The target is a PRD domain-containing protein from Tepidanaerobacter syntrophicus, and the sequence used here may be just one of its domains.

Target sequence: MDYMSVVQKEMQLNTEEISELKSFMERLISESQKEGIHFSESRKIAVAAHYISLIRRLKAGEYLPEMDLSAVKSQLDGKIMDIALKSAEPIFSKYNLDVDEREVILIATHIGAAKEEQNKSEINSLEEGKL

The site is mostly helical. It takes in target E10 and M11, the stretch from R43 to S53, a loop around P65, V72 to L76, and a long run from L106 to E127. The binder is an antibody Fv, numbered sequentially along each chain.

Starting heavy and light chains: VH: QVQLVQSGAEVKKPGSSVKVSCKASGYMLFDFDINWVRQAPGQGLEWIGQIDFFISKTNYNAKFQGRVTITVDKSTTTAYMELSSLRSEDTAVYFCAGSPLWLYSDVLLYWGQGTTVTVSS VL: DIQMTQSPSSLSASVGDRVTITCKASQDINEYLAWYQQKPGKAPKFLIYYNEKFKWGVPDRFSGSGSGTDFTLTISSLQPEDFATYFCQQDESDPLTFGQGTKLEIK

Computed backbone of the complex, before any changes:
């Protein structure tokens, strides 16, 4: 089952949400690929579900709770942060809102997780191929 | 802030089952896997398994495979751990703990308060 | 399963002391190791992952180091609130496994 079908079913997406998710995921994947970062299907599901939750918070006028993301942010490089900003910025503009850095950091961590998952997989393949 | 609140203490007889609940509240509830960890009196920590809150995919420690079932009720944002065929050695404090999906690691960042399960005649 | 062995199993120290707790893995776990603090009657509290590259609400006096099989948690100047049991945990492979704990007591 592809990630769009899983998220549509489990979160009961409406037509607008499906369109916004598709646009976001295409943007996210395209920008990430420019930096050699690829998403597994499970990572696509995770970041897609996160993005729908973001949309629903913005529509409800709700904000993330107070939280210290400084340790998380320090693990992220600037290119990953730039990808996250580019991918998420349009939804803030759509609702005439300033970009919330906390939301950008959390999307960036999904990109970082995809990169880390990819790196572990490549290392394991090389080690197996030695014999 | 993510909060995990567990069900109350249980006293059980050998051979029975126990089902412990873990209600999650707070932001981004689907950005965490729920893990179950136990601690026997005066002992260290033992990982039982985890469940992906969103797709309900489970991963069990082989030691508990066949006796443990971990489930999620998404409508109440509650995870459950059921352990069957209880023995006195299963006497422990059982914790649920959240590991963030946005960090590629099984770091146990948020913890429930613990549920004491006592198995005795 | 990857066995995690902590040293010492207990130690006594005074406020202001520098304390070192070690954790040894039975096989190479790269840097995929976490440290937890647990006070009596409480749930464990996450401290450090990945040799302090990820800390969460942790005073600067706590630091982690190590790679491969040998890891160290250091408290540079012990405070009264630091008396607790400390656990290491690997997440290199399933099942997740913990060290047996190091109980840090006031002298």
């Amino acid at each position: 089952m592809d990630y769009m079908s899983v998220v549509q079913k489990e979160m009961q997406l409406n037509t607008e949400e499906i369109s916004e998710l598709k646009s976001f995921m295409e943007r996210l994947i395209s920008e990430s690929q420019k930096e050699g970062i690829h998403f597994s299907e499970s990572r696509k599901i995770a970041v897609a579900a996160h993005y729908i939750s973001l949309i629903r918070r913005l529509k409800a006028g709700e904000y993330l709770p107070e939280m210290d993301l400084s340790a998380v942010k320090s693990q992220l490089d600037g290119k990953i942060m730039d990808i996250a900003l580019k991918s998420a910025e349009p939804i803030f503009s759509k609702y005439n809102l300033d970009v919330d850095e906390r939301e950008v950091i959390l999307i960036a961590t999904h990109i970082g997780a995809a990169k880390e998952e990819q790196n572990k997989s490549e290392i394991n393949s090389l080690e197996e191929g030695k014999l | 802030q993510v909060q995990l609140v567990q069900s109350g203490a249980e006293v059980k007889k050998p051979g029975s089952s126990v089902k412990v609940s873990c209600k999650a509240s707070g932001y981004m509830l689907f950005d965490f896997d729920i893990n179950w960890v136990r601690q026997a009196p005066g002992q260290g920590l033992e990982w039982i398994g985890q469940i992906d809150f969103f797709i309900s995919k489970t991963n069990y420690n082989a030691k508990f495979q066949g006796r443990v079932t971990i489930t999620v009720d998404k409508s109440t944002t509650t995870a459950y751990m059921e352990l069957s065929s209880l023995r006195s050695e299963d006497t422990a404090v059982y914790f649920c703990a959240g590991s963030p999906l946005w960090l590629y690691s099984d770091v146990l960042l948020y913890w429930g308060q613990g549920t004491t399960v006592t198995v005795s005649s | 399963d990857i066995q995690m062995t902590q040293s010492p199993s207990s130690l006594s120290a005074s406020v202001g002391d520098r304390v070192t707790i070690t954790c040894k893995a039975s096989q190479d776990i790269n840097e995929y190791l976490a440290w937890y603090q647990q006070k009596p009657g409480k749930a464990p509290k996450f401290l450090i992952y990945y040799n302090e590259k990820f800390k969460w609400g942790v005073p600067d006096r706590f630091s982690g180091s190590g790679s491969g099989t040998d890891f160290t948690l250091t408290i540079s100047s012990l405070q009264p609130e630091d008396f607790a049991t400390y656990f290491c945990q690997q997440d290199e492979s399933d099942p997740l496994t913990f060290g047996q704990g190091t109980k840090l007591e006031i002298k």

All structures and binding outcomes here are computed, and none has been measured. Each variant is built on the best design so far, called the reference, and compared with it.

Q: What does heavy D31E do?

A: Heavy D31, in CDR-H1, packs against target H50 and hydrogen bonds to it. With glutamate, predicted binding is much stronger, and this becomes the reference. The H50 contacts persist, while heavy W102 gains packing on target L106 and a backbone hydrogen bond to T109. The longer side chain may hold H50 while letting CDR-H3 settle better.

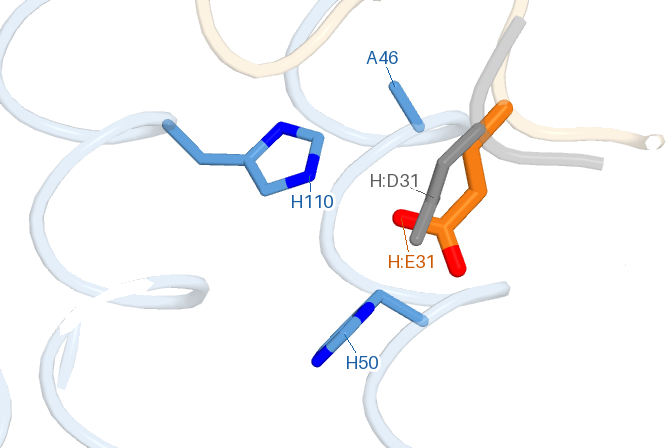
Heavy D31E near target A46, H50 and H110, with the old side chain gray, the new one orange and target residues blue. Throughout, dashed lines are the polar contacts of just the one model drawn; the discussion ignores those that don't recur across predictions.

Q: How does heavy Y27I fare?

A: Heavy Y27, also in CDR-H1, rests on target P65. The substitution is expected to reduce affinity. Isoleucine only grazes target R57 and Y63, and heavy M28 loses target L106. A short, branched side chain probably cannot replace a flat ring against proline.

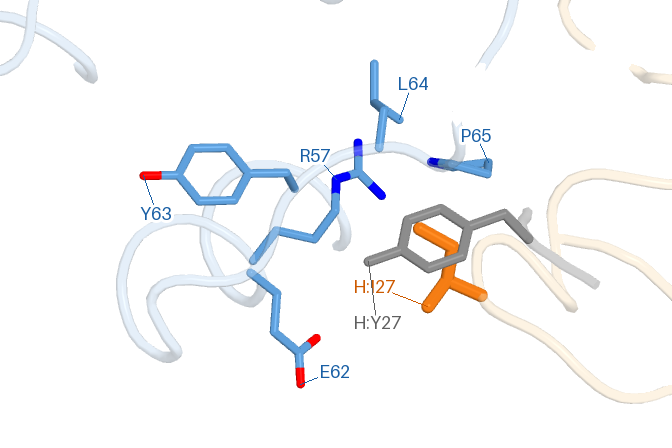
Heavy Y27I beside target R57, Y63, L64 and P65.

Q: What about heavy M28S, next door?

A: The methionine packs against target L106. By the model, this variant is far less likely to bind. Serine finds a hydrogen bond to target S53 but leaves L106, suggesting that a small polar group is a poor trade for hydrophobic reach.

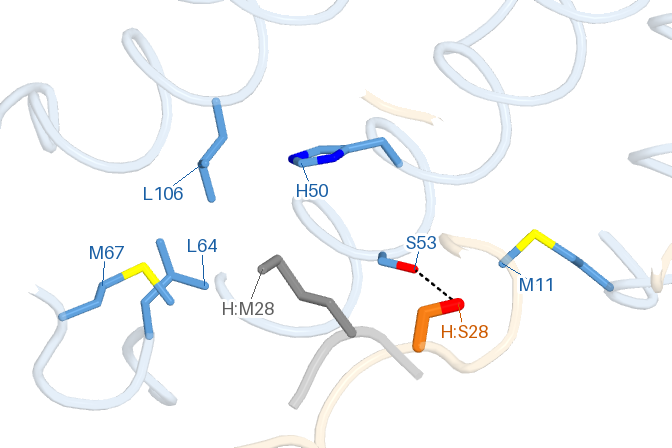
Heavy M28S with target H50, S53, M67 and L106.

Q: What comes of heavy W102Y/Y104A/S105R in CDR-H3?

A: Heavy W102 packs on target L106 and H110, with a backbone hydrogen bond to T109. Heavy Y104 lies against target E116, and heavy S105 has no stable partner. Predicted binding is weaker. The new tyrosine packs on L106, T109 and H110, but neither alanine nor arginine holds a contact. Removing the ring at 104 is a plausible cost, though it is not tested alone.

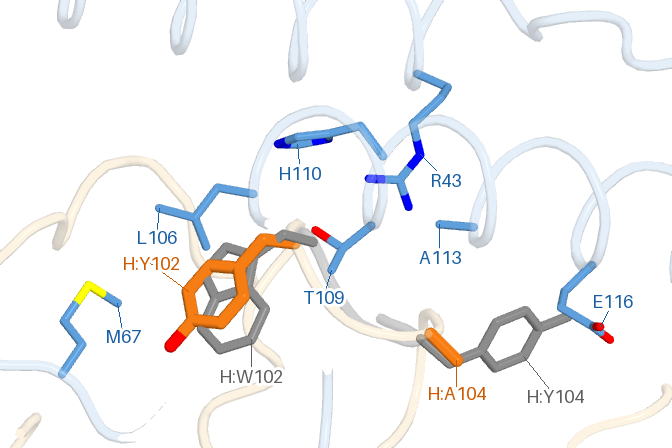
Heavy W102Y/Y104A near target L106, T109, H110 and E116.

Q: And heavy F54W with light Y50N/K53L?

A: Heavy F54, in CDR-H2, packs on target E10, M11, I45 and A49. In CDR-L2, light Y50 brushes target E116, and light K53 makes a backbone hydrogen bond to target Q75. The combination is expected to hurt badly. Tryptophan loses E10, asparagine has no steady contact, and leucine packs on Q75 without the bond. The larger ring may fit poorly, but any of these could contribute.

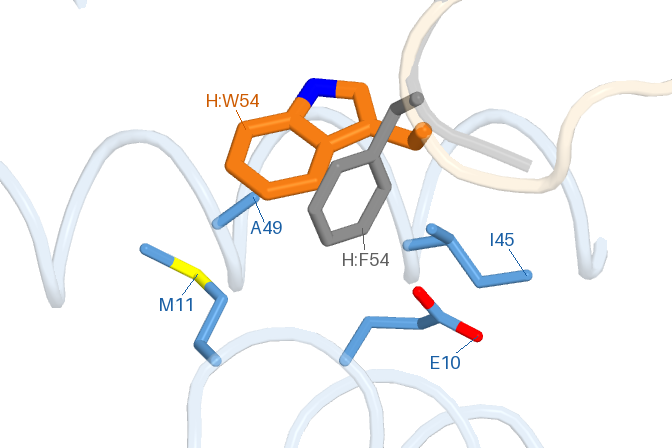
Heavy F54W against target E10, M11, I45 and A49.

Q: What happens with heavy Y27F/M28R/I55Y?

A: Heavy Y27 and M28 contact target P65 and L106 respectively, while heavy I55 skims target V6 and I45. Predicted binding is much weaker. The model cannot place this variant with confidence, so its contacts offer no explanation. Putting a charge near L106 is one possible problem.

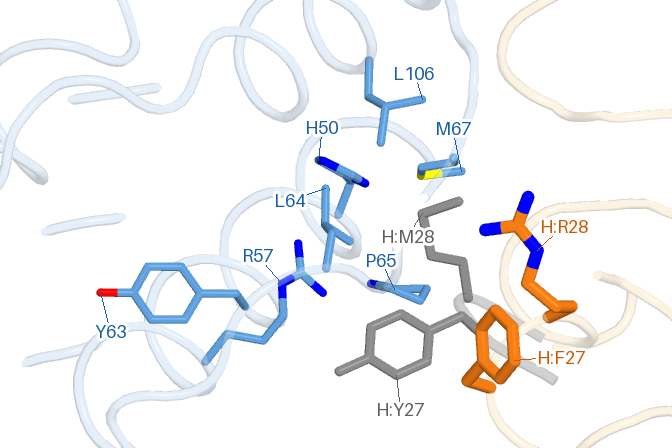
Heavy Y27F/M28R, laid onto the earlier design's pose, near target H50, P65, M67 and L106.

Q: What is the effect of light Y32L?

A: This CDR-L1 tyrosine packs against target K120. Replacing it is predicted to be harmful. Leucine still packs on K120, so the contacts leave the result unexplained, although it lacks both tyrosine's flat face and its hydroxyl.

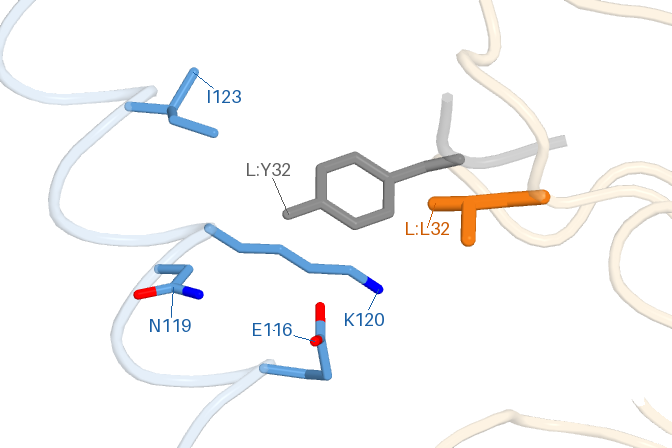
Light Y32L near target E116, N119, K120 and I123.

Q: How about heavy Y27N/Y104F with light F54G?

A: Heavy Y27 touches target P65, heavy Y104 touches target E116, and light F54, in CDR-L2, touches target Q75. Together the substitutions are expected to reduce affinity. Both heavy positions keep their partners, while glycine has no lasting contact. Lost packing on Q75 may matter, though the effects cannot be separated.

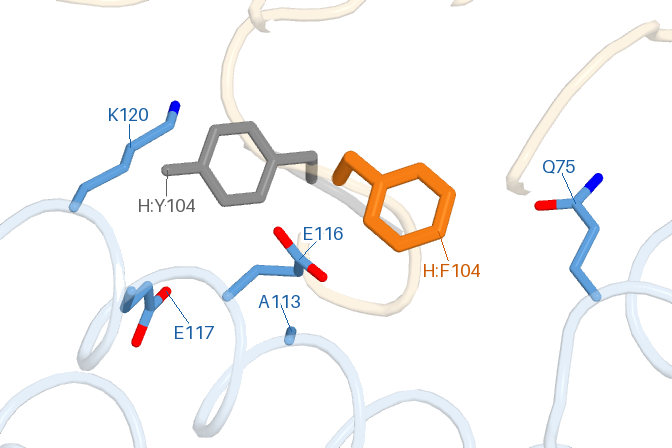
Heavy Y104F with target Q75, A113, E116 and K120.

Q: What does light F54L do alone?

A: The phenylalanine packs on target Q75. With leucine, predicted binding is weaker. The new side chain just reaches target A71. Light Y49 picks up packing and a hydrogen bond with Q75, but light K53 loses its backbone bond there. Hydrophobicity alone seems insufficient, and the ring's shape probably matters.

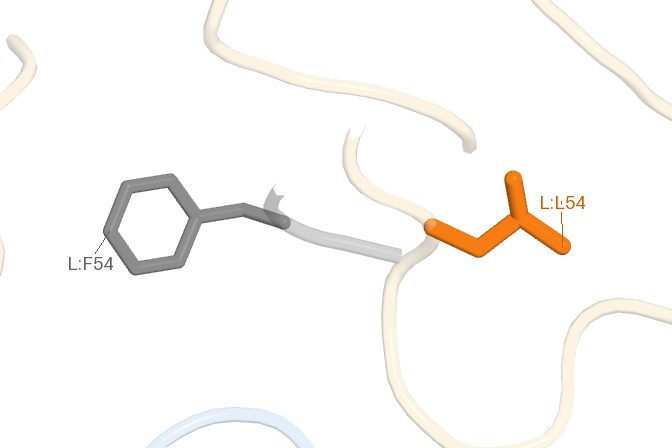
Light F54L, with the old binder laid onto the new pose and no target residue close enough to draw.

Q: Where does heavy Y104W lead?

A: The tyrosine lies against target E116. Predicted binding is essentially unchanged, so the reference stays. Tryptophan spreads across target Q75, L76, T109, A113 and E116. There appears to be room for a larger ring, but the wider contact brings no clear benefit.

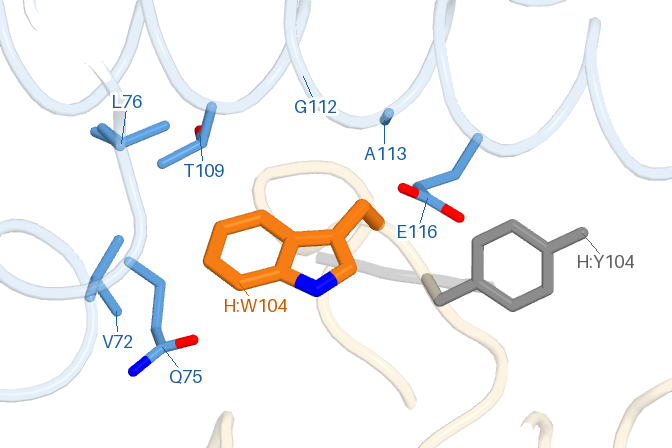
Heavy Y104W among target Q75, L76, T109, A113 and E116.

Q: What about light N30S/K53Y/F54V?

A: Light N30 packs on target I123, while light K53 and F54 meet target Q75 through a backbone hydrogen bond and packing, respectively. This variant is less likely to bind, by the model. Serine barely reaches I123, tyrosine packs on Q75 without the bond, and valine only brushes target A71. That fits a preference for the ring at light 54, without isolating it.

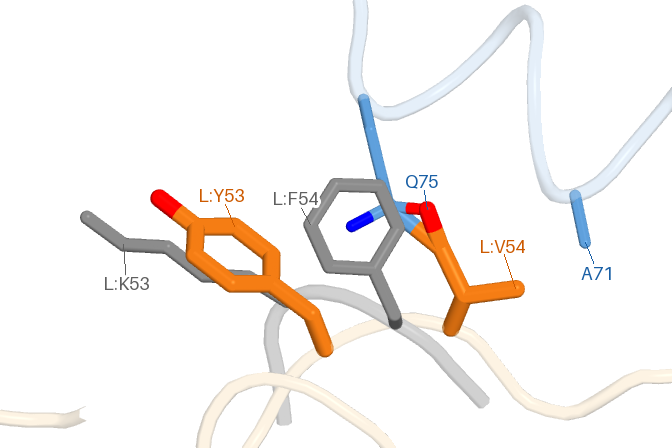
Light K53Y/F54V beside target A71 and Q75.

Q: How does heavy Y27F/W102H with light D91E turn out?

A: Heavy Y27 rests on target P65, and heavy W102 engages target L106, T109 and H110. Light D91, in CDR-L3, makes a salt bridge and a backbone hydrogen bond with target K120. The set is expected to hurt. Phenylalanine packs on target R57, L64 and P65, but histidine loses L106 and glutamate loses the salt bridge. Either loss could be responsible.

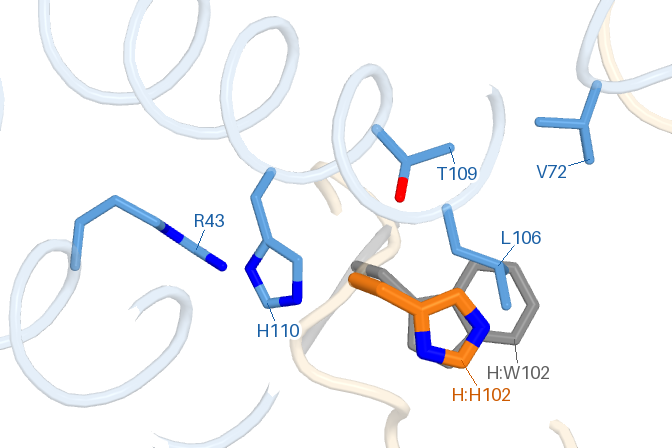
Heavy W102H near target L106, T109 and H110.

Q: What does heavy F54L do?

A: This phenylalanine covers target E10, M11, I45 and A49. Leucine is expected to enhance affinity, and it joins heavy D31E in the reference. It packs only on E10 and M11, so added contact is not the explanation. A smaller side chain may sit more comfortably here, consistent with the earlier tryptophan variant.

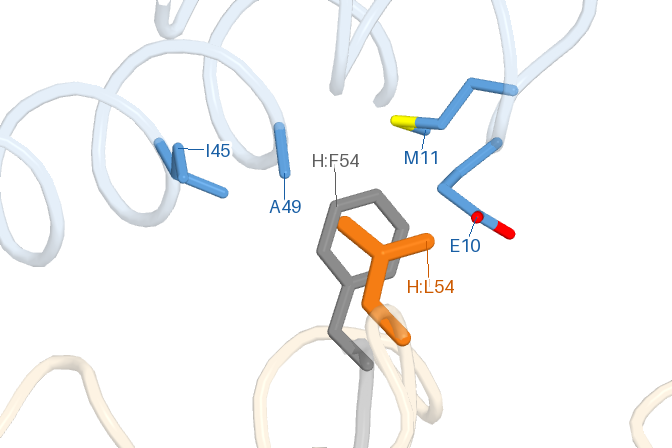
Heavy F54L beside target E10, M11, I45 and A49.

Q: And heavy L101T?

A: Heavy L101, in CDR-H3, packs on target A46 and makes a backbone hydrogen bond to R43. The substitution is predicted to be harmful. Threonine keeps the bond but loses A46. Despite some new packing elsewhere, light Y32 and D91 lose their packing and backbone bond, respectively, with target K120. The smaller residue may shift how the whole Fv sits.

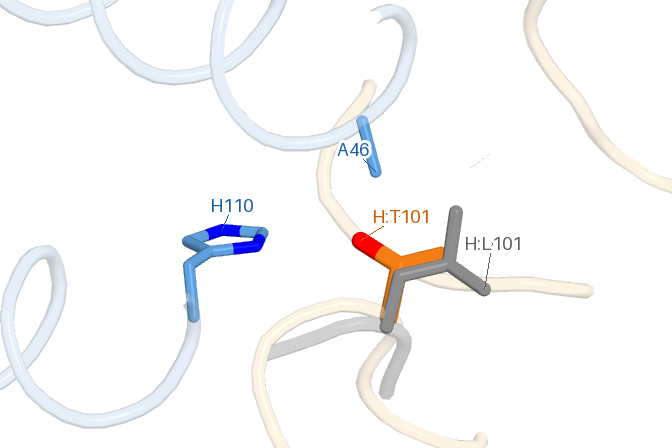
Heavy L101T near target A46 and H110.

Q: What comes of heavy W102Y/S105R with light E92L?

A: Heavy W102 contacts target L106, T109 and H110, heavy S105 has no steady partner, and light E92, in CDR-L3, grazes target K120. Predicted binding is stronger, and this becomes the reference. Tyrosine keeps L106 and the backbone bond to T109, while arginine forms a salt bridge with target E116. Leucine packs on target K120, I123 and N124, with a backbone hydrogen bond to N124.

The new charge pair and hydrophobic packing are both plausible contributors. The same heavy substitutions appeared earlier alongside heavy Y104A, with weaker predicted binding, so their value may depend on their surroundings.

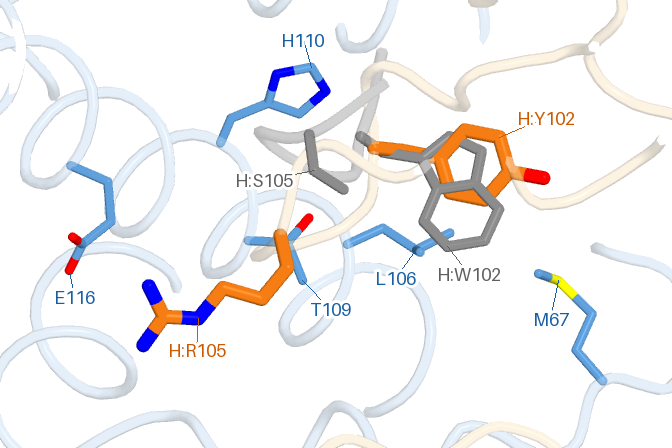
Heavy W102Y/S105R with target L106, T109, H110 and E116.

That variant is the best overall. It carries heavy D31E/F54L/W102Y/S105R and light E92L, with a confidently modelled interface and much stronger predicted binding than the start.

Final heavy and light chains: VH: QVQLVQSGAEVKKPGSSVKVSCKASGYMLFEFDINWVRQAPGQGLEWIGQIDFLISKTNYNAKFQGRVTITVDKSTTTAYMELSSLRSEDTAVYFCAGSPLYLYRDVLLYWGQGTTVTVSS VL: DIQMTQSPSSLSASVGDRVTITCKASQDINEYLAWYQQKPGKAPKFLIYYNEKFKWGVPDRFSGSGSGTDFTLTISSLQPEDFATYFCQQDLSDPLTFGQGTKLEIK

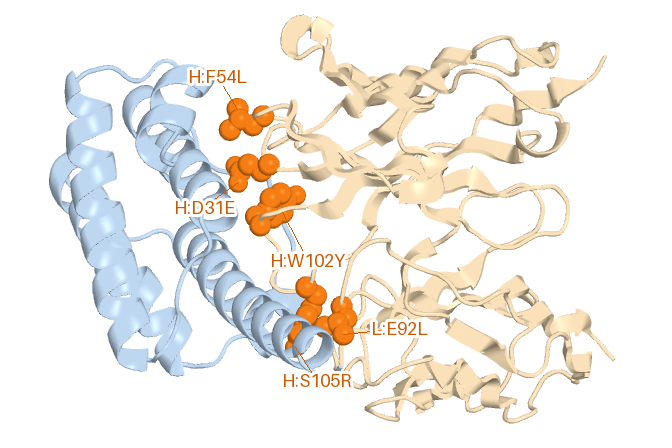
The final complex, with the target pale blue, the binder pale orange and side chains that differ from the start as orange spheres.

So what does this target want? On the heavy chain, the predictions favor glutamate at 31 for target H50, tyrosine at 27 for target P65, and methionine at 28. They prefer leucine at 54, beside target E10 and M11, and at 101. Aromatic rings at 102 and 104 cover the helix from target L106 to E116, with arginine at 105, favored only in combination, pairing with E116.

On the light chain, they favor phenylalanine at 54 against target Q75. Around target K120, the best design has tyrosine at 32, aspartate at 91 and leucine at 92, though only the tyrosine is tested alone.

The predictions argue against small polar residues at heavy 28 and 101, and against swapping the rings at heavy 27, light 32 or light 54 for aliphatic side chains. Extra bulk offers no clear predicted gain at heavy 104 and may be a liability at heavy 54.